A tryptophan on a surface helix is the most distinctive residue of this site: a broad, flat, mostly nonpolar side chain that a binder can lean against. It belongs to the target, a bacterial rhodanese-like domain-containing protein, and the binder is a nanobody, which meets the target mainly through three loops, CDR1, CDR2 and CDR3. Every structure here is a computer model, and every statement about binding is a forecast drawn from such models, not a measurement.

Target sequence: MLIVDTMPKKDSYDKEHIPGAVQFEFPIEEMKEMSAEQQAAFGKLLGADKARLIVVYCGFPKCGRSHNGAVWAKKLGYANVVRYVGGIKAWNEADYPVAKEQ
Starting nanobody sequence: QVQLQESGGGLVQAGGSLRLSCTASGRTSDILIMGWFRQAPGKDREFVAAIFFPDDSTDNAGSVKGRFTISRDNAKNTVYLQMNSLKPEDTAVYYCAAFVLADDATDYYFKYWGQGTQVTVSS

Structure prediction before any mutation:
């Protein structure tokens, strides 16, 4: 399993994220196109196992960032992509542990 | 460690319904996600549905959206898969899985599998 935080690095991920999550920022607005360079970077992050479970999340249920992350992970050929719709807000409200970057 | 026990599989006609159950036992306080995966003969195991324990939010594979619903009974550590409008292509062994938060710096999560329950949908 790989967990992807789709929020900005400095303003969000570095301050708190789900333990073990990696980061790749997606925009809030629908991302209809993704450059070849961005696709290569995202594919490198997701890794060679196209069958692994990929969990994407952002801040809260209406956040479009994780929708974009899920759509593009599927377009890159990852078969098992799941959105955590509740995001970091619901995680915190349930008092689950968080990690941060030093 | 966590043990998972599936039940509720069986033979059903196309258009019918089944409800699968999965009960988790052992160290269940650290479960992050429980979900269902399925494997048809000659195919890879594929994701079906998941429920996130922090807030009970769910997600389903596109192939089962609108037909399958995952839910949870917190008091019993039991997850259900309600399968409606079943099709012959839903025929598979259905496996319950749990992803459990770990304190190990090298592995943040442990994955546990049940033994599987057979679902057969006849035309």
């Amino acid at each position: 399993m790989l967990i992807v935080d789709t929020m900005p690095k400095k303003d969000s991920y570095d301050k708190e994220h789900i333990p073990g999550a990696v980061q790749f920022e997606f925009p809030i607005e629908e991302m209809k196109e993704m450059s070849a360079e961005q696709q290569a970077a995202f594919g490198k992050l997701l890794g060679a196992d196209k069958a692994r479970l990929i969990v994407v999340y952002c801040g809260f249920p209406k956040c479009g960032r994780s929708h974009n992350g899920a759509v593009w992970a599927k377009k890159l050929g990852y078969a098992n992509v799941v959105r955590y719709v509740g995001g970091i807000k619901a995680w915190n409200e349930a008092d689950y542990p968080v990690a941060k970057e030093q | 460690q966590v043990q998972l026990q599936e039940s509720g599989g069986g033979l059903v006609q196309a258009g019918g319904s089944l409800r699968l159950s999965c009960t988790a036992s052992g160290r269940t306080s650290d479960i992050l996600i429980m979900g269902w995966f399925r494997q048809a003969p000659g195919k890879d195991r594929e994701f079906v549905a998941a429920i996130f324990f922090p807030d009970d939010s769910t997600d389903n594979a596109g192939s089962v959206k609108g037909r399958f619903t995952i839910s949870r009974d917190n008091a019993k550590n039991t997850v259900y898969l309600q399968m409606n409008s079943l099709k012959p292509e839903d025929t598979a062994v259905y496996y319950c899985a749990a992803f459990v938060l770990a304190d190990d710096a090298t592995d943040y999560y442990f994955k546990y599998w049940g033994q599987g329950t057979q679902v057969t949908v006849s035309s």

Residues are numbered straight along each chain, not by an antibody scheme. The tryptophan is the target's Trp91, and in the starting model the binder's Leu32 (CDR1) and Pro54 (CDR2) rest on it. Nearby, the binder's Phe52 covers Val55, Val82, Arg83 and Tyr84 of the target, while its Phe99 and Tyr109 (both CDR3) reach the target's Met1. The starting design is the first reference. Each step changes the current reference, and a mutation is carried forward only if the predicted binding improves.

The first step pairs F99L with D104S, both in CDR3. Phe99 sits against the target's Met1 and Leu53; Asp104 has no steady contact. The likely effect of F99L and D104S together is that binding gets weaker, so the reference stays. In the model, Leu99 keeps Met1 but loses Leu53. Leucine is smaller than phenylalanine and has no ring, which may leave this nonpolar spot less well filled.

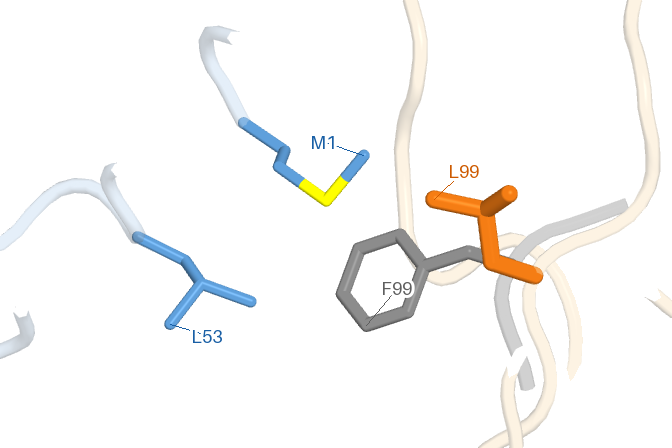
F99L near the target's Met1 and Leu53, with the old side chain in gray, the new one in orange and the target's residues in blue. These views use one predicted model apiece and draw its polar contacts as dashes; the discussion ignores those that don't recur across predictions.

The next step again carries F99L, now with D30S in CDR1. Asp30 has no steady contact, and Phe99 still covers Met1 and Leu53. The D30S and F99L change seems to hurt, with a large predicted loss, and the reference is kept. The model gives no reliable placement for the variant, so its contacts can't be read. The lost aromatic bulk at 99 may contribute, but the part played by D30S is unknown.

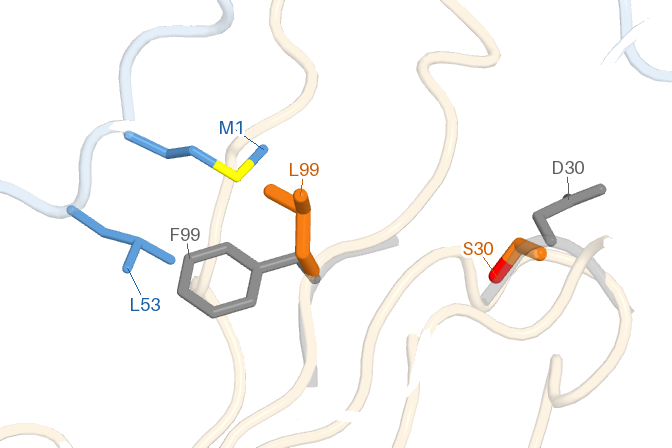
F99L and D30S, with the variant laid onto the earlier design's pose beside the target's Met1 and Leu53.

Now D59S in CDR2 joins L101E in CDR3. The side chain of Asp59 hydrogen-bonds to the backbone of the target's Arg83 and also touches Val82, while Leu101 lies against Pro97. With D59S and L101E, binding comes out much weaker than for the reference in the prediction, and neither is kept. Again no trustworthy pose emerges. One plausible factor is that glutamate brings a charge to a place where leucine had met a nonpolar proline.

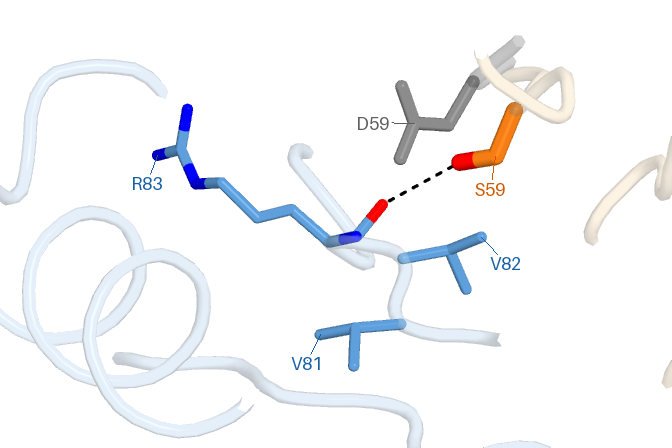
D59S beside the target's Val81, Val82 and Arg83.

A105G and D107G come next, both in CDR3. Neither Ala105 nor Asp107 holds a steady contact in the reference. Engineered into the reference, the A105G and D107G pair is predicted to tighten binding to the target, and by a large margin, so this double mutant becomes the new reference. Gly107 now lightly touches the target's Pro19 and Gly20, and Leu101 settles on Pro19, while Tyr108 gives up both of those residues. Glycine is small and flexible, which may let the loop settle differently, but the two mutations can't be credited separately.

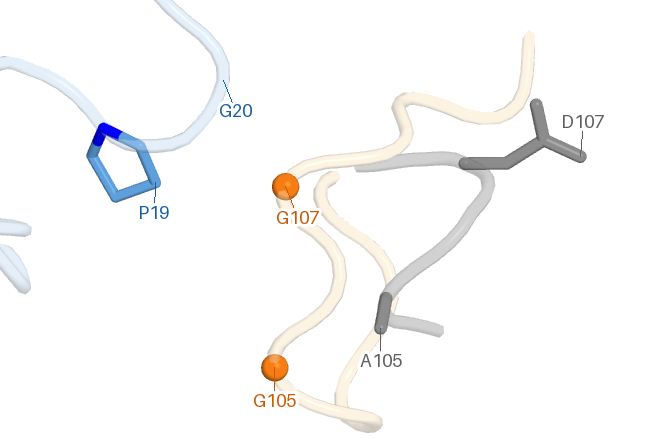
D107G and A105G near the target's Pro19 and Gly20, with the earlier binder laid onto the variant's pose.

From this reference, S57V in CDR2 is combined with L101I in CDR3. Ser57 only grazes the target's Tyr84, Val85 and Gly86; Leu101 rests on Pro19. The likely effect of S57V and L101I is that binding gets much weaker, and the reference is unchanged. The variant has no dependable pose. Both mutations look modest, and the known contacts don't explain so large a loss.

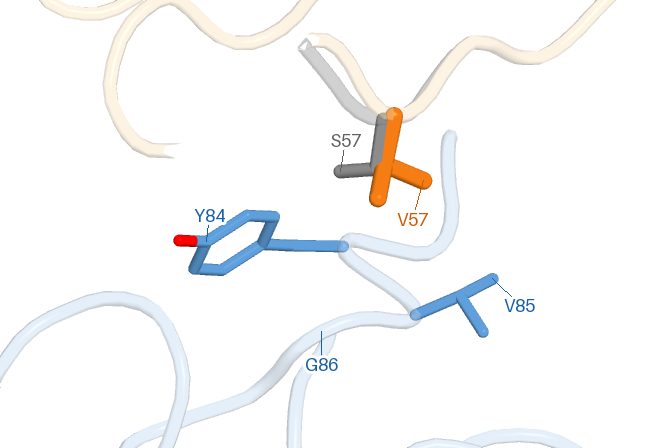
S57V beside the target's Tyr84, Val85 and Gly86.

D55I in CDR2 and Y109L in CDR3 follow. Asp55 touches the target's Tyr84 and Ala90. Tyr109 covers Met1, Ile3 and Pro19, and its side chain hydrogen-bonds to the backbone of Pro19. The D55I and Y109L change seems to hurt badly, by prediction, and is dropped. The variant can't be placed with confidence. Leucine can't make tyrosine's side-chain hydrogen bond, which may be part of the cost, though D55I could matter as well.

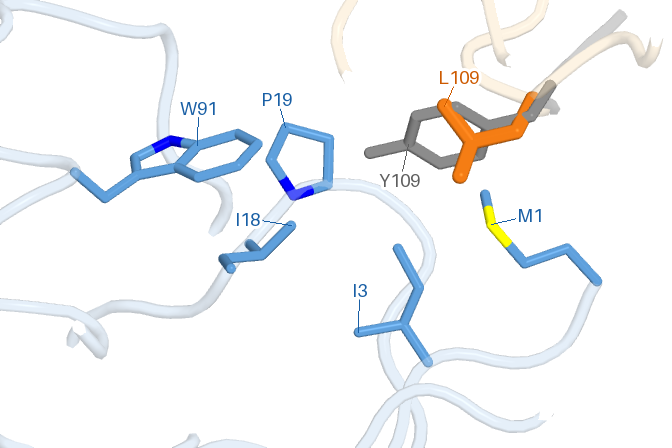
Y109L, laid onto the earlier design's pose, near the target's Met1, Ile3, Ile18, Pro19 and Trp91.

The following step takes I33A in CDR1 with A50L in CDR2. Ile33 packs against the target's Met1, and Ala50 just brushes Val82. With I33A and A50L, binding comes out about equal to the reference in the prediction, so the reference stays. Ala33 loses Met1, while Leu50 gains a firmer contact with Val82. Elsewhere, Ile31 and Thr106 gain backbone hydrogen bonds to the target's Tyr96 and Gly20, while Leu32 loses Tyr96 and Leu101 loses Pro19. The gains and losses may simply offset each other.

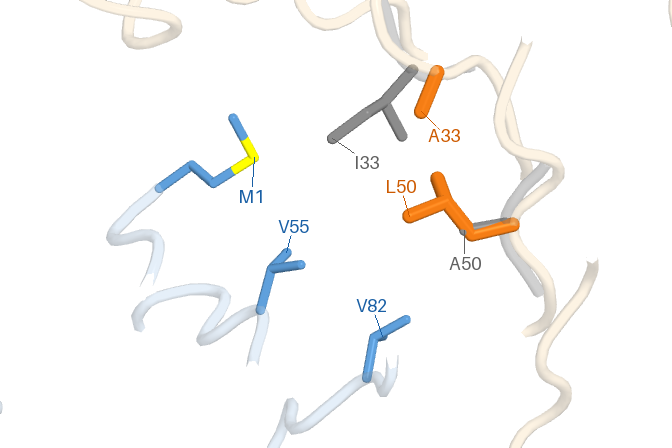
I33A and A50L near the target's Met1, Val55 and Val82.

F52Y in CDR2 is then tried with L101T in CDR3. Phe52 covers Val55, Val82, Arg83 and Tyr84 of the target, and Leu101 sits on Pro19. Engineered into the reference, the F52Y and L101T pair is predicted to loosen binding to the target severely, and it isn't adopted. No reliable pose is available. Both mutations add a polar hydroxyl where the old side chain was purely nonpolar, a possible reason for the loss.

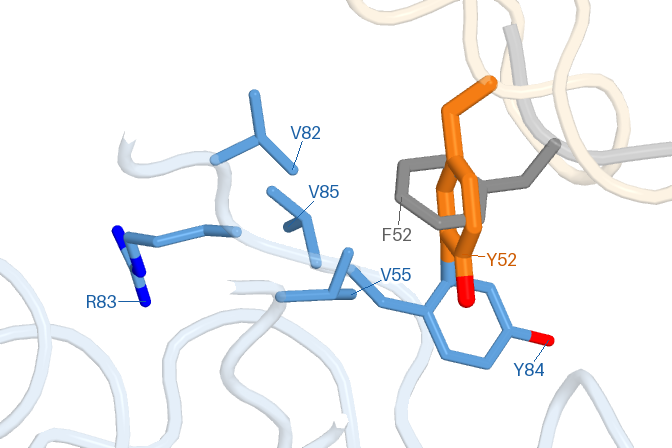
F52Y against the target's Val55, Val82, Arg83, Tyr84 and Val85.

L32F in CDR1 and F99E in CDR3 come together next. Leu32 lies on the target's Trp91 and Tyr96, and Phe99 on Met1 and Leu53. The likely effect of L32F and F99E is that binding gets much weaker; the reference holds. Phe32 keeps both its partners and adds Met1 and Ile3, but Glu99 keeps only Met1, and the binder's Phe37 also loses Leu53. A charged glutamate in this nonpolar spot is a likely problem, though the pair doesn't show what L32F does alone.

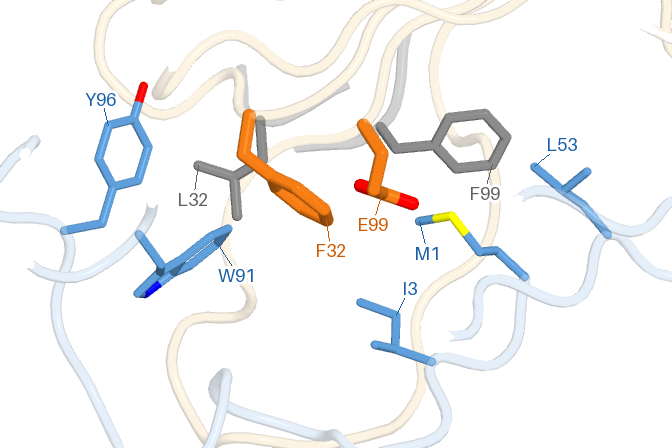
L32F and F99E near the target's Met1, Ile3, Leu53, Trp91 and Tyr96.

In the next pair, I31Y (CDR1) meets Y109V (CDR3). Ile31 only skims the target's Tyr96; Tyr109 has its contacts with Met1, Ile3 and Pro19, including the side-chain hydrogen bond. The I31Y and Y109V change seems to hurt, according to the prediction, and the reference remains. Tyr31 now makes a backbone hydrogen bond to Tyr96, but Val109 touches only Met1. Valine is smaller than tyrosine and has no polar group to replace the lost hydrogen bond, which fits the result.

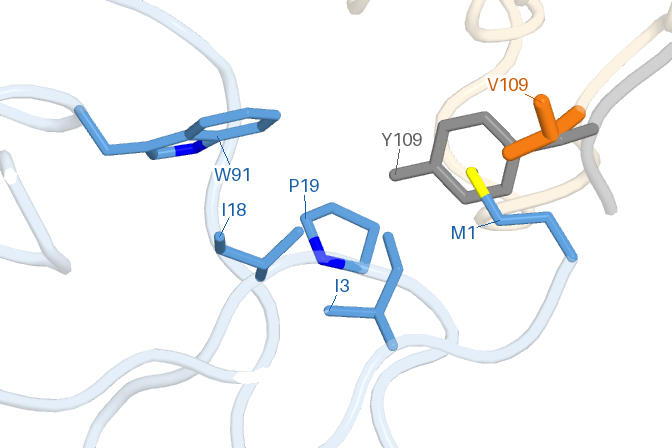
Y109V near the target's Met1, Ile3, Ile18, Pro19 and Trp91.

F53Y in CDR2 and F99W in CDR3 are up next. Phe53 lightly touches the target's Tyr96, while Phe99 fills the space by Met1 and Leu53. With F53Y and F99W, binding comes out about equal to the reference by prediction, so nothing is carried forward. Tyr53 keeps its light touch and Trp99 keeps both partners, although Asp55 loses Tyr84. Tryptophan is also large and aromatic, which may be why it serves here.

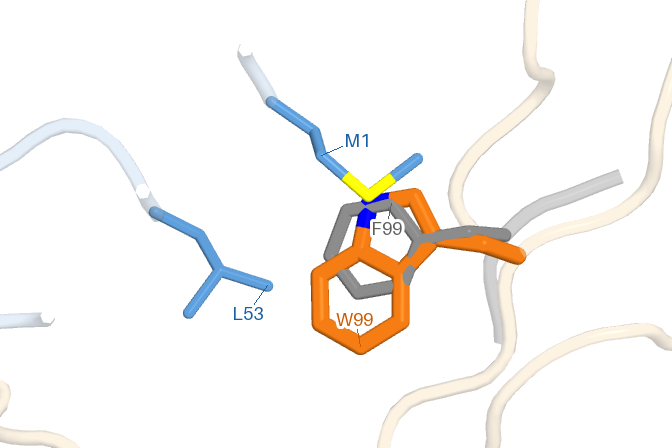
F99W beside the target's Met1 and Leu53.

S57T in CDR2 is now paired with F99L. Ser57 grazes Tyr84, Val85 and Gly86 of the target, and Phe99 again covers Met1 and Leu53. Engineered into the reference, the S57T and F99L pair is predicted to loosen binding to the target by a large amount, and it is set aside. Thr57 no longer reaches Val85, and Leu99 loses Leu53. The binder's Phe37 also loses Leu53, and Phe47 loses its backbone hydrogen bond to Asn80. Leucine's smaller bulk may again leave the nonpolar spot underfilled.

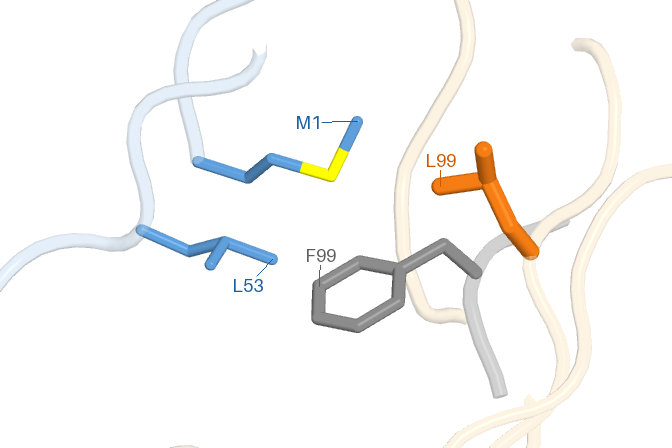
F99L near the target's Met1 and Leu53, from the variant that also carries S57T.

L32M in CDR1 and G107S in CDR3 form the next step. Leu32 touches Trp91 and Tyr96, and Gly107 lightly meets Pro19 and Gly20. The likely effect of L32M and G107S is that binding gets much weaker, so the reference doesn't move. Met32 keeps Trp91 but loses Tyr96, while Ser107 still makes only a light touch. The lost contact may contribute, but it hardly accounts for the full size of the drop.

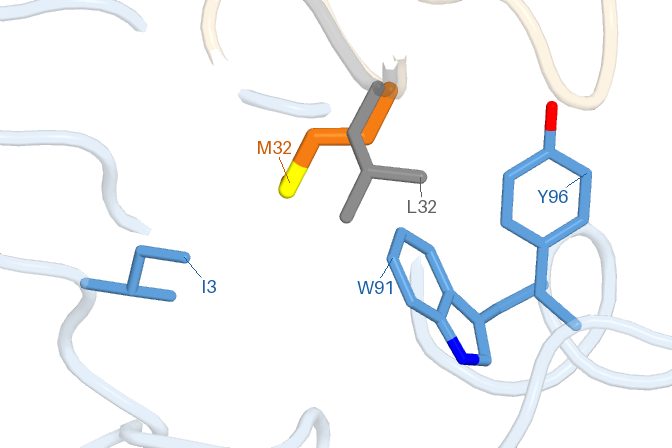
L32M near the target's Ile3, Trp91 and Tyr96.

D104S returns, this time with G107N, both in CDR3. Asp104 has no steady contact, and Gly107 has its light touch on Pro19 and Gly20. The D104S and G107N change seems to hurt in the prediction, and the reference is retained. Asn107 packs on Gly20, and its side chain hydrogen-bonds to that residue's backbone, so the contacts alone suggest a gain. They don't explain the loss; perhaps a larger side chain costs the loop some freedom.

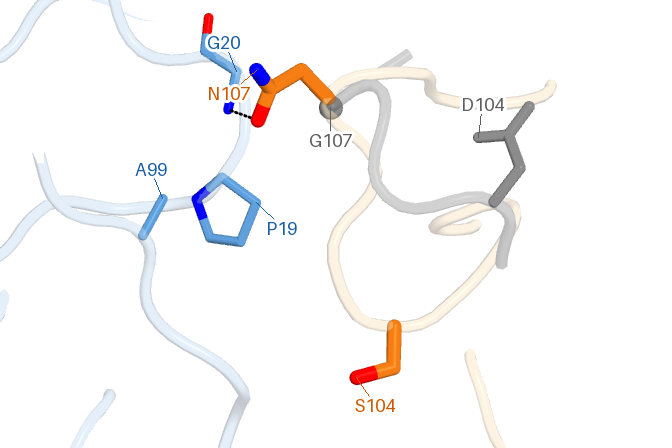
G107N and D104S near the target's Pro19, Gly20 and Ala99.

L32V in CDR1 is joined by K111L in CDR3. Leu32 rests on Trp91 and Tyr96; Lys111 has no steady contact. With L32V and K111L, binding comes out stronger than for the reference in the prediction, a plain gain, and this variant becomes the new reference. Val32 keeps both aromatic partners, and Leu101 now reaches Pro97 as well as Pro19. Valine is compact and nonpolar, so it may suit the surface, but K111L could equally be responsible.

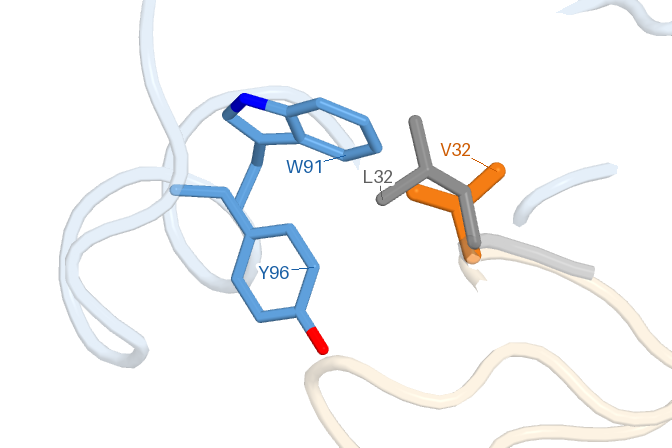
L32V beside the target's Trp91 and Tyr96.

On this new reference, S57N in CDR2 is combined with F99Y in CDR3. Ser57 grazes Tyr84, Val85 and Gly86, and Phe99 covers Met1 and Leu53. Engineered into the reference, the S57N and F99Y pair is predicted to loosen binding to the target, and it isn't kept. Yet Asn57 packs more firmly on Tyr84 and Val85, and Tyr99 holds both old partners. The contact list doesn't account for the loss, though tyrosine's added polarity in a nonpolar spot may matter.

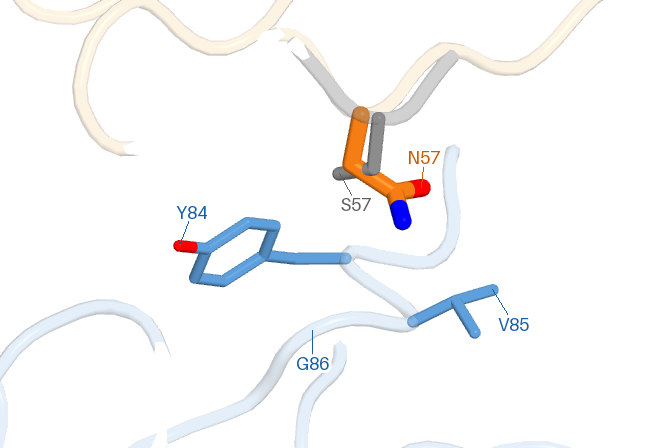
S57N beside the target's Tyr84, Val85 and Gly86.

Another step brings F53G in CDR2 together with F99L. Phe53 brushes Tyr96, and Phe99 lies on Met1 and Leu53. The likely effect of F53G and F99L is that binding gets much weaker, so the reference stands. Gly53 still brushes Tyr96, but Leu99 loses Leu53 and Asp55 loses Tyr84. The smaller, ringless side chain at 99 is a reasonable suspect, with F53G a possible partner in the loss.

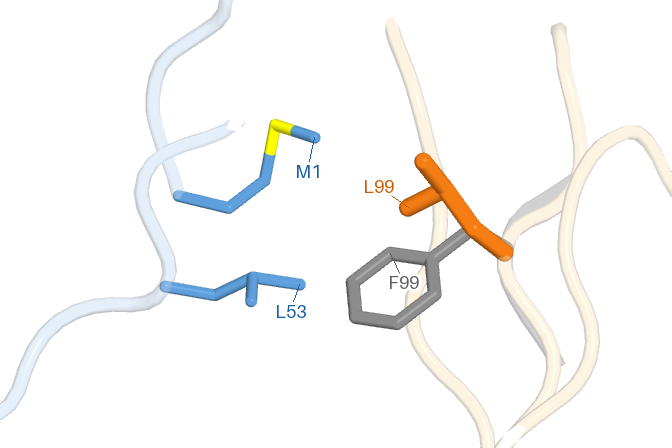
F99L near the target's Met1 and Leu53, from the variant that also carries F53G.

The best design overall is therefore the starting nanobody with L32V, A105G, D107G and K111L, and its predicted binding is far stronger than at the start.

Final nanobody sequence: QVQLQESGGGLVQAGGSLRLSCTASGRTSDIVIMGWFRQAPGKDREFVAAIFFPDDSTDNAGSVKGRFTISRDNAKNTVYLQMNSLKPEDTAVYYCAAFVLADDGTGYYFLYWGQGTQVTVSS

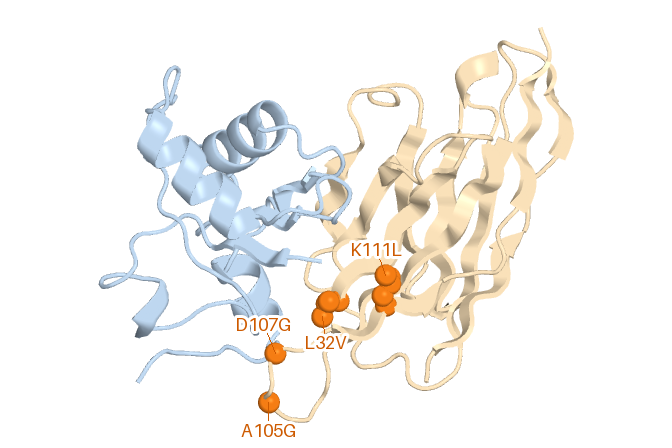
The whole final complex, with the target in pale blue, the binder in pale orange and the side chains that differ from the start as orange spheres.

What does this target want from a binder? Beside Met1 and Leu53, the predictions favor a large, nonpolar aromatic at binder position 99: phenylalanine stays, tryptophan matches it in company, and every variant with leucine, tyrosine or glutamate there is predicted to lose. Against Trp91 and Tyr96, position 32 carries valine in the best design, though its share of the predicted gain is unproven; being nonpolar isn't enough by itself to recommend a residue here, since phenylalanine and methionine both appear in losing pairs. Position 109 favors tyrosine, which combines nonpolar contact with a side-chain hydrogen bond to Pro19; both smaller nonpolar replacements come with predicted losses.

Phe52, on the strand residues, and Asp59, bonded to the backbone of Arg83, are best left alone, as is Leu101 by the prolines, though each was tested only alongside another mutation. Near Pro19 and Gly20, glycines at 105 and 107 accompany the largest predicted gain, and both larger residues tried at 107 accompany losses. The main things to avoid are charge or lost bulk at 99, and the assumption that one more contact or hydrogen bond must improve the predicted binding.